The target is an S-protein homolog from Linum.

Target sequence (residues written without a prefix): MVIHKKLQFAAVLLATVVAALATNQPDNLPNELTVHVISNLRDKILIVHCQSESFDLGARVLEIGRGFSWGFRRKFNTHFRCDLAVEDKRLTVDAFVNGGTYRKYIYVRDSGVYGEDLIAVWRQI

Starting antibody Fv (chains H: and L:, each numbered sequentially): VH: EVQLVESGGGLVQPGGSLRLSCAASGFTFTSGDMHWVRQAPGKGLEWVASIDPQNGWTSYADSVKGRFTISADTSKNTAYLQMNSLRAEDTAVYYCARETPTDEEVRASTGRLGYWGQGTLVTVSS VL: DIQMTQSPSSLSASVGDRVTITCRASQSINNYVAWYQQKPGKAPKLLIYSASSLQSGVPSRFSGSRSGTDFTLTISSLQPEDFATYYCQQFNIPYNTITFGQGTKVEIK

Co-folded model of the target and the binder:
Amino acid sequence: MVIHKKLQFAAVLLATVVAALATNQPDNLPNELTVHVISNLRDKILIVHCQSESFDLGARVLEIGRGFSWGFRRKFNTHFRCDLAVEDKRLTVDAFVNGGTYRKYIYVRDSGVYGEDLIAVWRQI
Amino acid sequence: EVQLVESGGGLVQPGGSLRLSCAASGFTFTSGDMHWVRQAPGKGLEWVASIDPQNGWTSYADSVKGRFTISADTSKNTAYLQMNSLRAEDTAVYYCARETPTDEEVRASTGRLGYWGQGTLVTVSS
Amino acid sequence: DIQMTQSPSSLSASVGDRVTITCRASQSINNYVAWYQQKPGKAPKLLIYSASSLQSGVPSRFSGSRSGTDFTLTISSLQPEDFATYYCQQFNIPYNTITFGQGTKVEIK
Repeated sequence: MVIHKKLQFAAVLLATVVAALATNQPDNLPNELTVHVISNLRDKILIVHCQSESFDLGARVLEIGRGFSWGFRRKFNTHFRCDLAVEDKRLTVDAFVNGGTYRKYIYVRDSGVYGEDLIAVWRQI
Repeated sequence: EVQLVESGGGLVQPGGSLRLSCAASGFTFTSGDMHWVRQAPGKGLEWVASIDPQNGWTSYADSVKGRFTISADTSKNTAYLQMNSLRAEDTAVYYCARETPTDEEVRASTGRLGYWGQGTLVTVSS
Repeated sequence: DIQMTQSPSSLSASVGDRVTITCRASQSINNYVAWYQQKPGKAPKLLIYSASSLQSGVPSRFSGSRSGTDFTLTISSLQPEDFATYYCQQFNIPYNTITFGQGTKVEIK
């Protein structure tokens, strides 16, 4: 029966893929979420300092087209916030607030800071 | 079992090129940075380059900027080091190394090189 | 540029001795310092990360500590398998670069 053989082959293939995925993820964080901060500034350096109450990721310097990313385990009180600096301009944005904001991608542009939509416009100091 | 296997080392003349490969297995290839670290005969360790295989972002030591290119092919779980304009001082054993998470809560680039290959020798000599 | 000055460059010790090795950073704004052991003809092995955290599978006689810009690796009771060269390593935030110390060779007395 052609249909039974196709179903049996598909089931074996799926089981093989699932097993391969399970064996190839020994270092994943439980329930990992990721955030990527990407500089789309035309000719300026971006300084990115993301942190939570428990973990300071350190200030990172990003040239255009470069980024910084991290993964984290979601817990009850997880809150990651990023301080962004371009020359004399500053913004603070939430990357993740449990039960609220999750911004997997944060794009830093000359006009402002974007997730899927505009998050904030630059404020001069 | 985590394995990193370097290949592509050999003898090359000054000004020549070589491409090193690091075949990785036993872990999620995109879950941490890959690094190249070299050691000249009788000398200490020198970091060369790193790549985030998920995003393609790279960093280089000043001694190799403009001459070496690190890359990764996530479909082959392999990191590469393209070495151009080779000099005698590039003679070394080249190790690939994999960064592992610093703690159980956060995974970020922090320089924790938890796994190393056995190295491949590059000799730059007339 | 952050430089790591490792001292001593070599030392002689007997089995059972307490051994300390120091790295001084030229400047430090982070705690991402690691320690590696390397035996002749072998790849380095990670011992300590984040200045004081013990890598899984590393004996508890190894420990790391920090005081200001000084980072220390201690072997509380040297064993025969601990005769090797040790390297400190700093992760240089903000540019995501790595600097190794020059190494400390631990030899049998």

Every structure and binding outcome described here is a computational prediction, not a measurement.

Step 1 is H:W57F + H:R107S + L:A51T + L:I93D, and its predicted effect is strongly unfavorable for binding. In the starting design, H:W57 in CDR-H2 lies against I38, R66, G67 and F68. H:R107 in CDR-H3 touches L29, forms a salt bridge with E32 and pairs its backbone with G71. L:I93 in CDR-L3 rests on G58 and R60, while L:A51 has no stable contact. The variant cannot be placed reliably on the target. A smaller ring, a lost positive charge and an acid replacing a hydrophobic group could each contribute. The starting design remains the current lead.

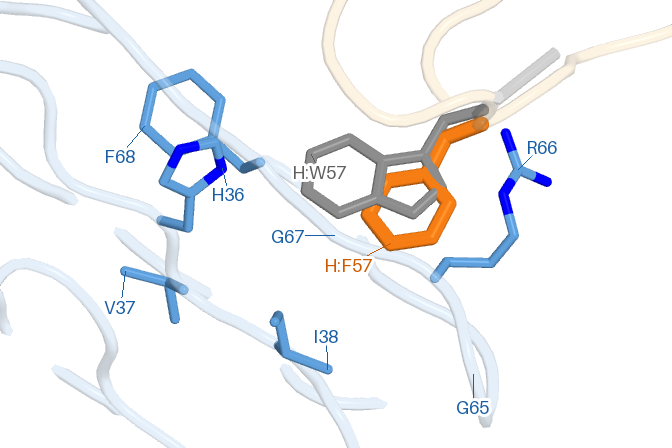
H:W57F near H36, V37, I38 and G65 to F68, with the old side chain in gray, the new one in orange and target residues in blue. Each close-up shows one of several predicted models, with close polar atoms joined by dashes; the description keeps to bonds found in a majority of the models.

Following H:T58W + H:R107K in step 2, the binder is expected to bind less tightly than the current lead. H:W58 keeps the threonine's backbone hydrogen bond to R66 and adds side-chain contact there. H:K107 preserves the links to E32 and G71, but leaves L29 and brings its charge close to the positive R73. The binder shifts, H:V106 reaches F80, and H:S109 loses its backbone hydrogen bond to R60. Lysine may reproduce the charge of arginine without its fit, although the tryptophan could also drive the shift. Neither mutation is kept.

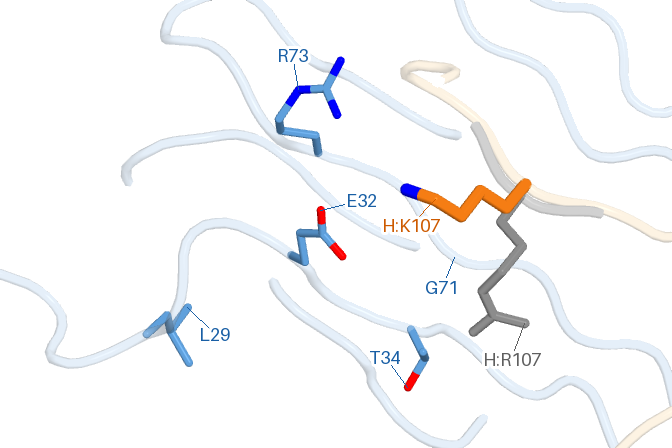
H:R107K with L29, E32, T34, G71 and R73.

Modeling of step 3 suggests that, upon H:G26K + H:E105K, the binder loses much of its affinity. H:E105 in CDR-H3 forms salt bridges with both R73 and K75. Lysine retains the backbone pairing with R73 and still lies along K75, but now sets like charges side by side. The pose moves and H:R107 parts from L29. In CDR-H1, position H:26 gives up only a marginal contact with P26, so the charge reversal is the likelier cause. The current lead stands.

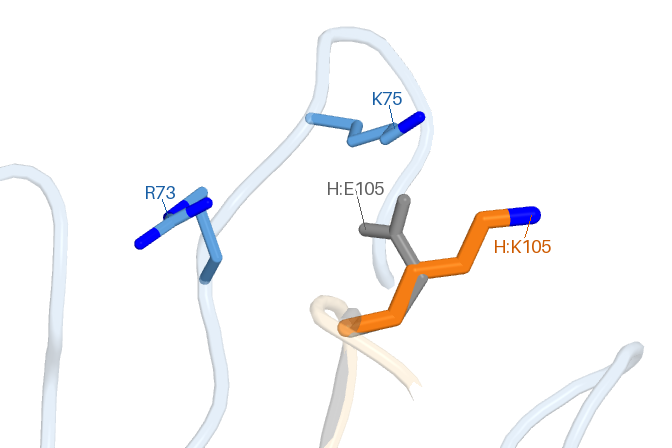
H:E105K beside R73 and K75.

If the binder undergoes H:D103F + L:P94L, as in step 4, its complex is predicted to form far less readily. H:D103 only grazes L29 and F55, whereas L:P94 makes a main-chain hydrogen bond with the strand residue V61. No dependable binding mode emerges. Proline restricts the backbone and may hold CDR-L3 in shape for this bond, but the bulky phenylalanine could be disruptive too. The pair is dropped.

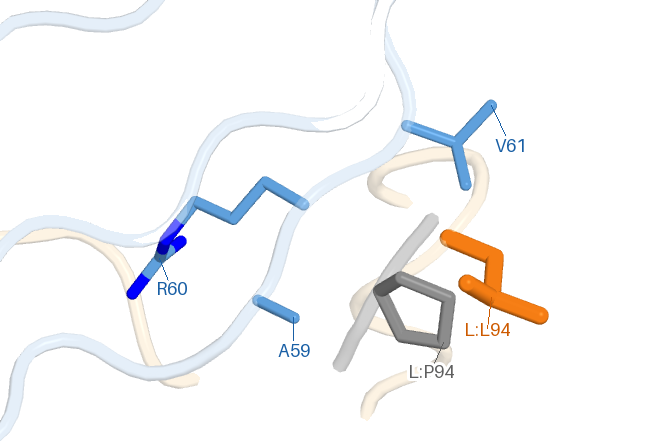
L:P94L with A59, R60 and V61.

Step 5 considers H:F27Y + L:P94I, which tends to worsen modeled binding. The CDR-H1 ring stays peripheral, skimming N24 and D27 before and only D27 afterward. L:I94 touches V61 with its side chain but lacks the proline's backbone bond. Two further hydrogen bonds disappear, from L:Y32 to the D56 backbone and from L:N96 to R60. That the losses cluster in the light chain suggests that replacing the proline disturbs its neighbors. The current lead is unchanged.

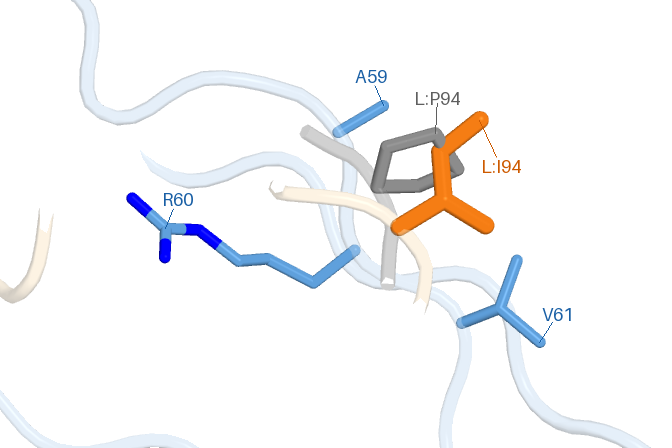
L:P94I with A59, R60 and V61.

Step 6, H:V106F + L:P94W, is computed to be strongly unfavorable for binding. In the current lead, H:V106 makes a compact hydrophobic contact with F55, and L:P94 bonds to V61. With large aromatic groups at both sites, the model finds no trustworthy arrangement. Crowding near F55 and loss of the proline's constraint are both plausible causes, and the variant is set aside.

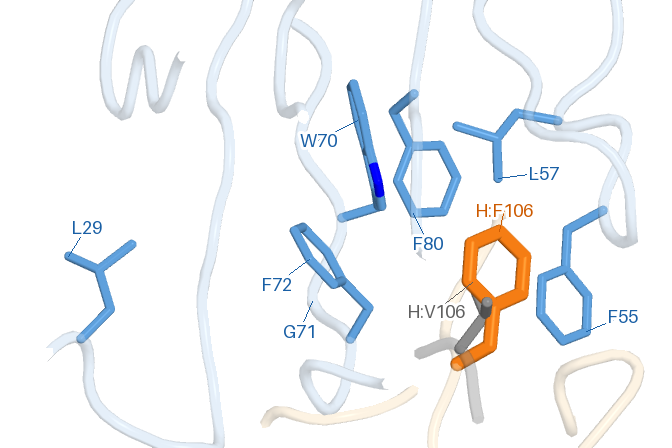
H:V106F with L29, F55, L57, W70, G71, F72 and F80.

Following H:R107Y + L:I93Q in step 7, the binder is predicted to bind much less tightly. H:Y107 keeps the backbone pairing with G71 and lies against that residue, but the E32 salt bridge and L29 contact are gone. L:Q93 stays on R60 and trades contact with G58 for a hydrogen bond to the L57 backbone. The pose changes, and L:Y32 and L:N96 lose their hydrogen bonds. The new polar contact apparently cannot offset these losses, so neither mutation advances.

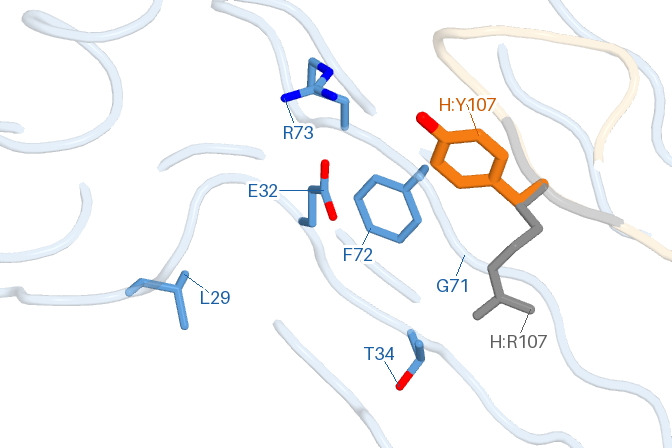
H:R107Y with L29, E32, T34, G71, F72 and R73.

For step 8, modeling indicates that H:T28I + H:S59H + H:S109E + L:Y32F costs the binder a great deal of affinity. H:T28 originally brushes Q25, P26 and N28, and H:S59 brushes R66. H:S109 bonds to R60 through its backbone, and L:Y32 bonds to the D56 backbone. Phenylalanine lacks the hydroxyl for the latter bond, and glutamate adds bulk and charge in CDR-H3. The variant has no well-defined placement, however, so the cause remains unresolved. All four mutations are discarded.

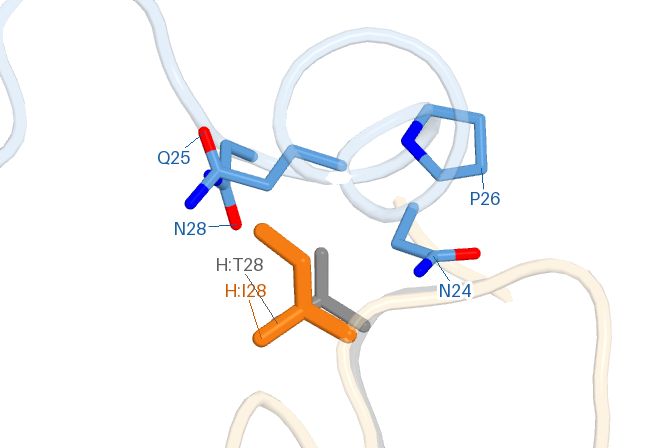
H:T28I, with the variant overlaid on the earlier design's pose, near N24, Q25, P26 and N28.

If the binder undergoes H:W57S + L:Y95Q in step 9, the modeled complex forms far less readily. H:S57 still touches R66 and gains a hydrogen bond to the G67 backbone, but cannot cover I38 and F68 as the indole does. L:Q95 abandons the tyrosine's contact with V61. H:E105 picks up F55, while L:Y32 releases D56. Removing two aromatic surfaces probably costs more than a small polar group returns. The current lead is retained.

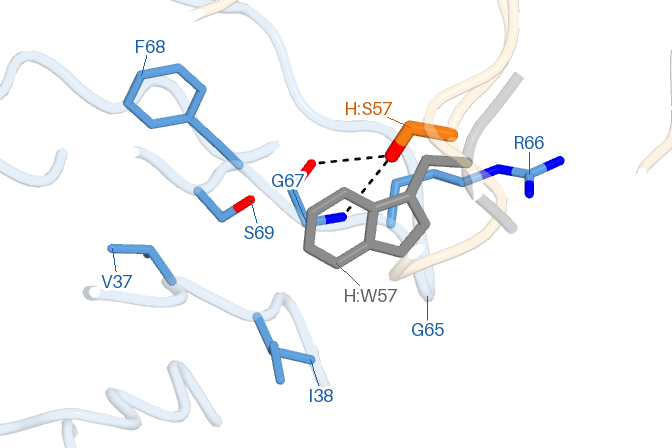
H:W57S with V37, I38 and G65 to S69.

Step 10 considers H:T28P + H:V106T + H:S109V + L:Y95F, which is predicted to worsen binding sharply. These mutations affect the CDR-H1 edge and the residues that meet F55, R60 and V61, and the resulting pose is too uncertain to interpret. Threonine puts a hydroxyl into a hydrophobic contact, and proline and valine may alter loop shape, but the former contacts do not identify a cause. Nothing is carried forward.

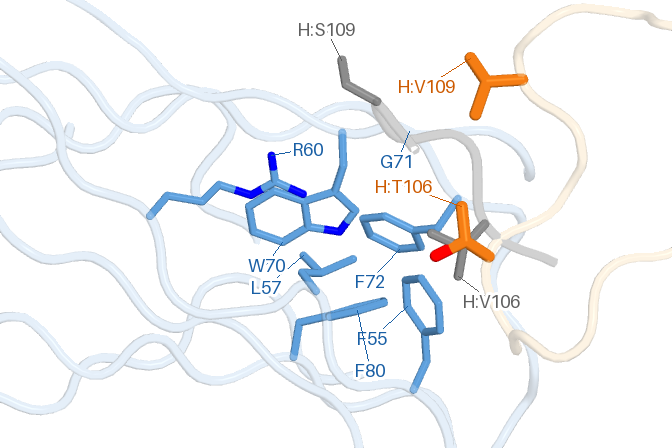
H:V106T and H:S109V with F55, L57, R60, W70, G71, F72 and F80.

Step 11 is H:G26E + H:E104T + H:S109Q + L:P94Y, with a strongly unfavorable predicted effect. H:G26 is only loosely associated with P26, as is H:E104 with L29 and R73. H:S109 and L:P94 supply backbone bonds to the adjacent residues R60 and V61. The variant fails to settle into a reliable complex, perhaps because both supports for this strand change at once. The starting design is still the current lead.

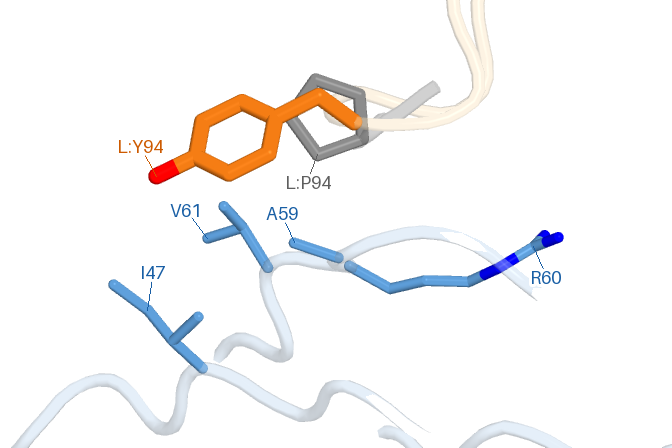
L:P94Y with I47, A59, R60 and V61.

Following H:N55R + H:E104L in step 12, the binder is expected to bind less tightly. The CDR-H2 asparagine scarcely reaches H36 and S69, whereas arginine lies against H36 and hydrogen-bonds to it. H:L104 stays as marginal as the glutamate. H:E105 gains contact with F55, but H:W57 loses F68. The arginine may unsettle the nearby tryptophan, or removing an acid near R73 may weaken electrostatic attraction. The pair is not adopted.

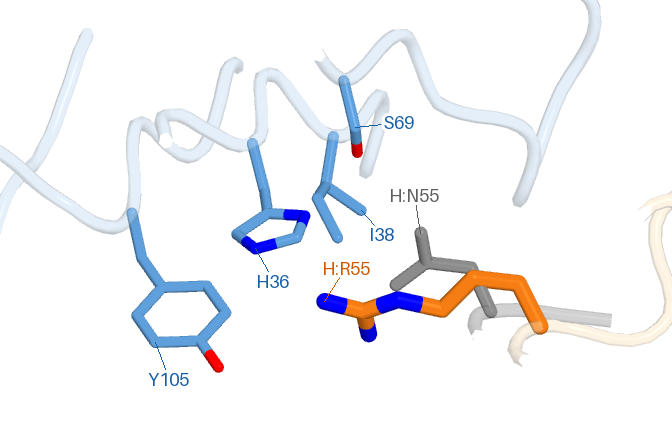
H:N55R with H36, I38, S69 and Y105.

Modeling of step 13 suggests that, upon H:E104V + H:R107K, the binder loses affinity by a wide margin. H:V104 keeps only a faint contact with R73. H:K107 holds E32 and G71 but, as in step 2, lets go of L29 in a shifted pose. H:E105 gains F55 and L:Y32 loses D56. The recurring pattern suggests that the broad guanidinium of arginine helps seat CDR-H3, though the lost acid may add to the penalty. The current lead stays.

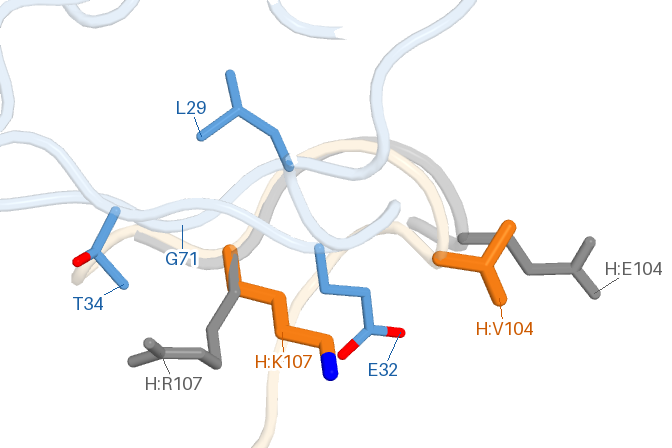
H:R107K and H:E104V with L29, E32, T34 and G71.

If the binder undergoes L:P94M + L:Y95S in step 14, its complex is computed to form much less readily. L:M94 preserves the backbone bond to V61 and adds side-chain contact with A59 and V61. L:S95, however, no longer engages the target, and the hydrogen bonds of L:Y32 and L:N96 vanish. The V61 backbone bond alone thus seems insufficient, and the proline and tyrosine may together organize the light-chain contacts. Both original residues are kept.

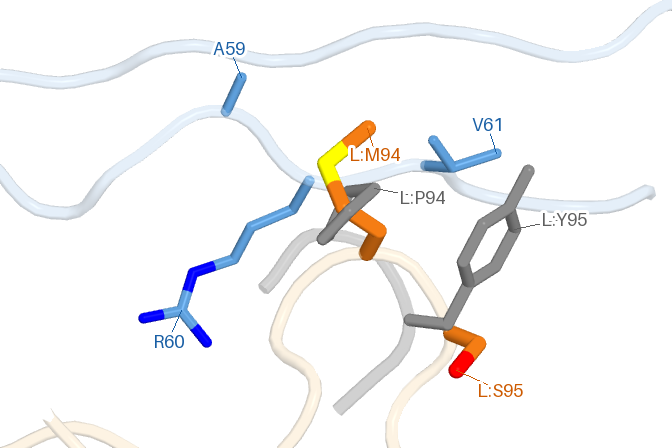
L:P94M and L:Y95S with A59, R60 and V61.

Step 15 considers H:S109P + L:F91I, which tends to improve modeled binding. H:P109 retains the backbone hydrogen bond to R60, for which its carbonyl remains available, and its ring now rests on F68. L:I91 gives up the phenylalanine's slight contact with R60, and L:N96 loses its bond to that residue. In CDR-H1, H:F27 settles against D27 and H:S31 hydrogen-bonds to N28. Proline plausibly adds nonpolar contact while stiffening CDR-H3, which the glutamate, valine and glutamine of earlier steps would not do in the same way. This variant becomes the current lead.

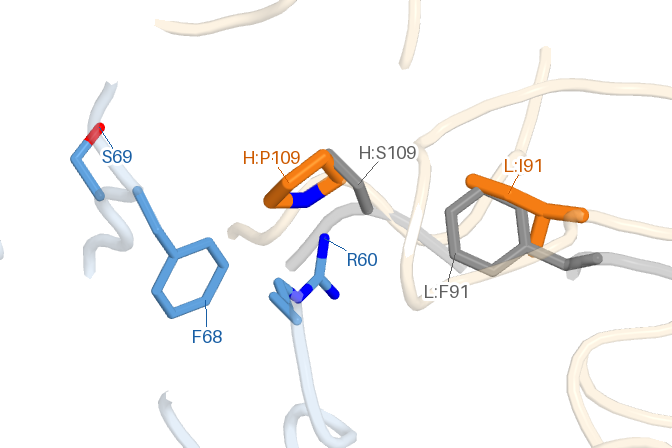
H:S109P and L:F91I with R60, F68 and S69.

Step 16, H:N55F + H:P101Y, is predicted to be favorable for binding. H:F55 turns the asparagine's glancing contacts into packing against H36 and Y105. A neutral ring may suit these aromatic neighbors better than the arginine of step 12, and H:W57 keeps F68 this time. In CDR-H3, H:P101 lies on D27 and L29, whereas tyrosine keeps D27, leaves L29 and pairs its backbone with P26. Either mutation could account for the gain, and both enter the current lead.

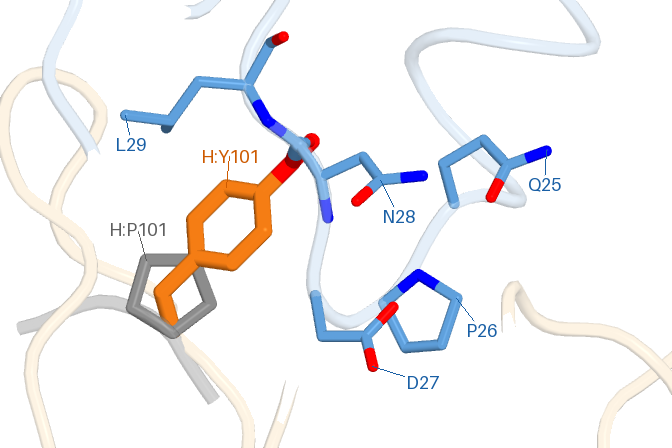
H:P101Y with Q25, P26, D27, N28 and L29.

Following H:D52Y + H:Y101P + H:D103N + L:I91F in step 17, the binder is expected to bind more tightly than the current lead. H:Y52 lies against S69, where aspartate had no lasting contact, and H:F55 now reaches I38. The restored H:P101 exchanges the P26 backbone bond for its earlier contact with L29. H:N103 comes just within reach of L29 and F55, and the restored L:F91 grazes R60. L:N96 regains its bond to R60, while H:S31 loses N28. Broader aromatic coverage by CDR-H2 is a likely contributor, although no mutation is tested alone. All four are accepted.

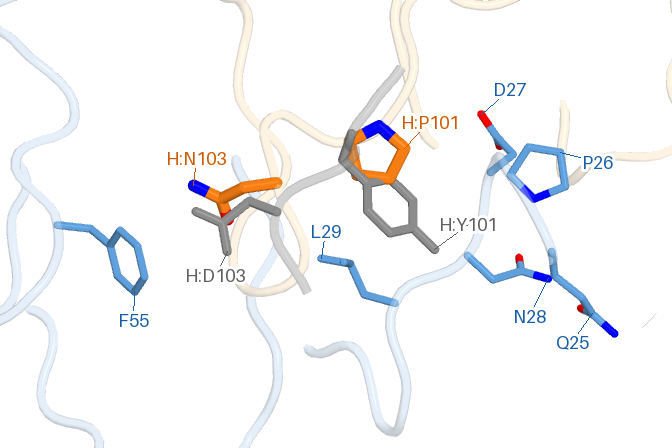
H:Y101P and H:D103N with Q25 to L29 and F55.

The step 17 variant is the best design overall, with a confidently modeled interface and far better predicted binding than the start. It carries H:D52Y + H:N55F + H:D103N + H:S109P, and its light chain is back to the starting sequence.

Final Fv: VH: EVQLVESGGGLVQPGGSLRLSCAASGFTFTSGDMHWVRQAPGKGLEWVASIYPQFGWTSYADSVKGRFTISADTSKNTAYLQMNSLRAEDTAVYYCARETPTNEEVRAPTGRLGYWGQGTLVTVSS VL: DIQMTQSPSSLSASVGDRVTITCRASQSINNYVAWYQQKPGKAPKLLIYSASSLQSGVPSRFSGSRSGTDFTLTISSLQPEDFATYYCQQFNIPYNTITFGQGTKVEIK

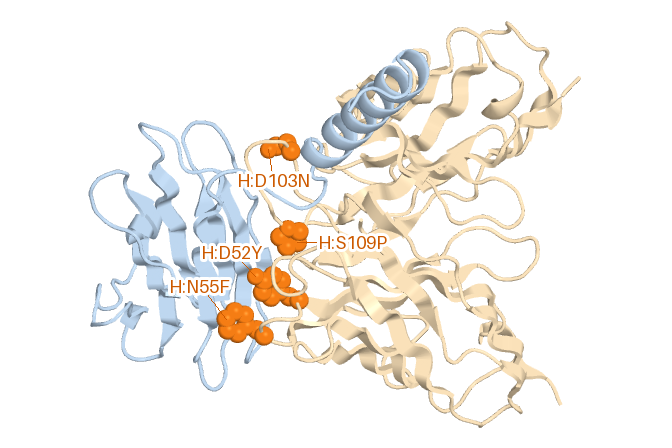
The whole final complex, with the target in pale blue, the binder in pale orange and side chains that differ from the start as orange spheres.

The predictions favor an aromatic CDR-H2 over the surface formed by H36, I38 and R66 to S69. H:W57 provides the broadest coverage, H:Y52 and H:F55 extend it, and H:T58 adds a backbone bond to R66.

In CDR-H3, they favor matched charges and compact nonpolar groups. An acid at H:105 meets R73 and K75, arginine at H:107 bridges D27 and E32, and H:R98 also pairs with D27. The backbones of H:105 and H:107 bond to R73 and G71. Valine at H:106 suits F55, proline at H:101 suits D27 and L29, and proline at H:109 joins F68 packing to the R60 bond. H:F27 and H:Y115 add aromatic contacts at D27 and P26. In CDR-L3, the preferred arrangement is the original L:I93, L:P94, L:Y95 and L:N96 along G58, R60 and V61.

The models disfavor designs that reverse the charge at H:105, replace H:R107 even with lysine, shrink H:W57, remove L:P94, or put polar residues in place of L:I93 or L:Y95. Because every step combines mutations, these preferences are inferences about individual positions. Overall, the predicted gains come with added ring contacts that leave the existing salt bridges and backbone pairing in place.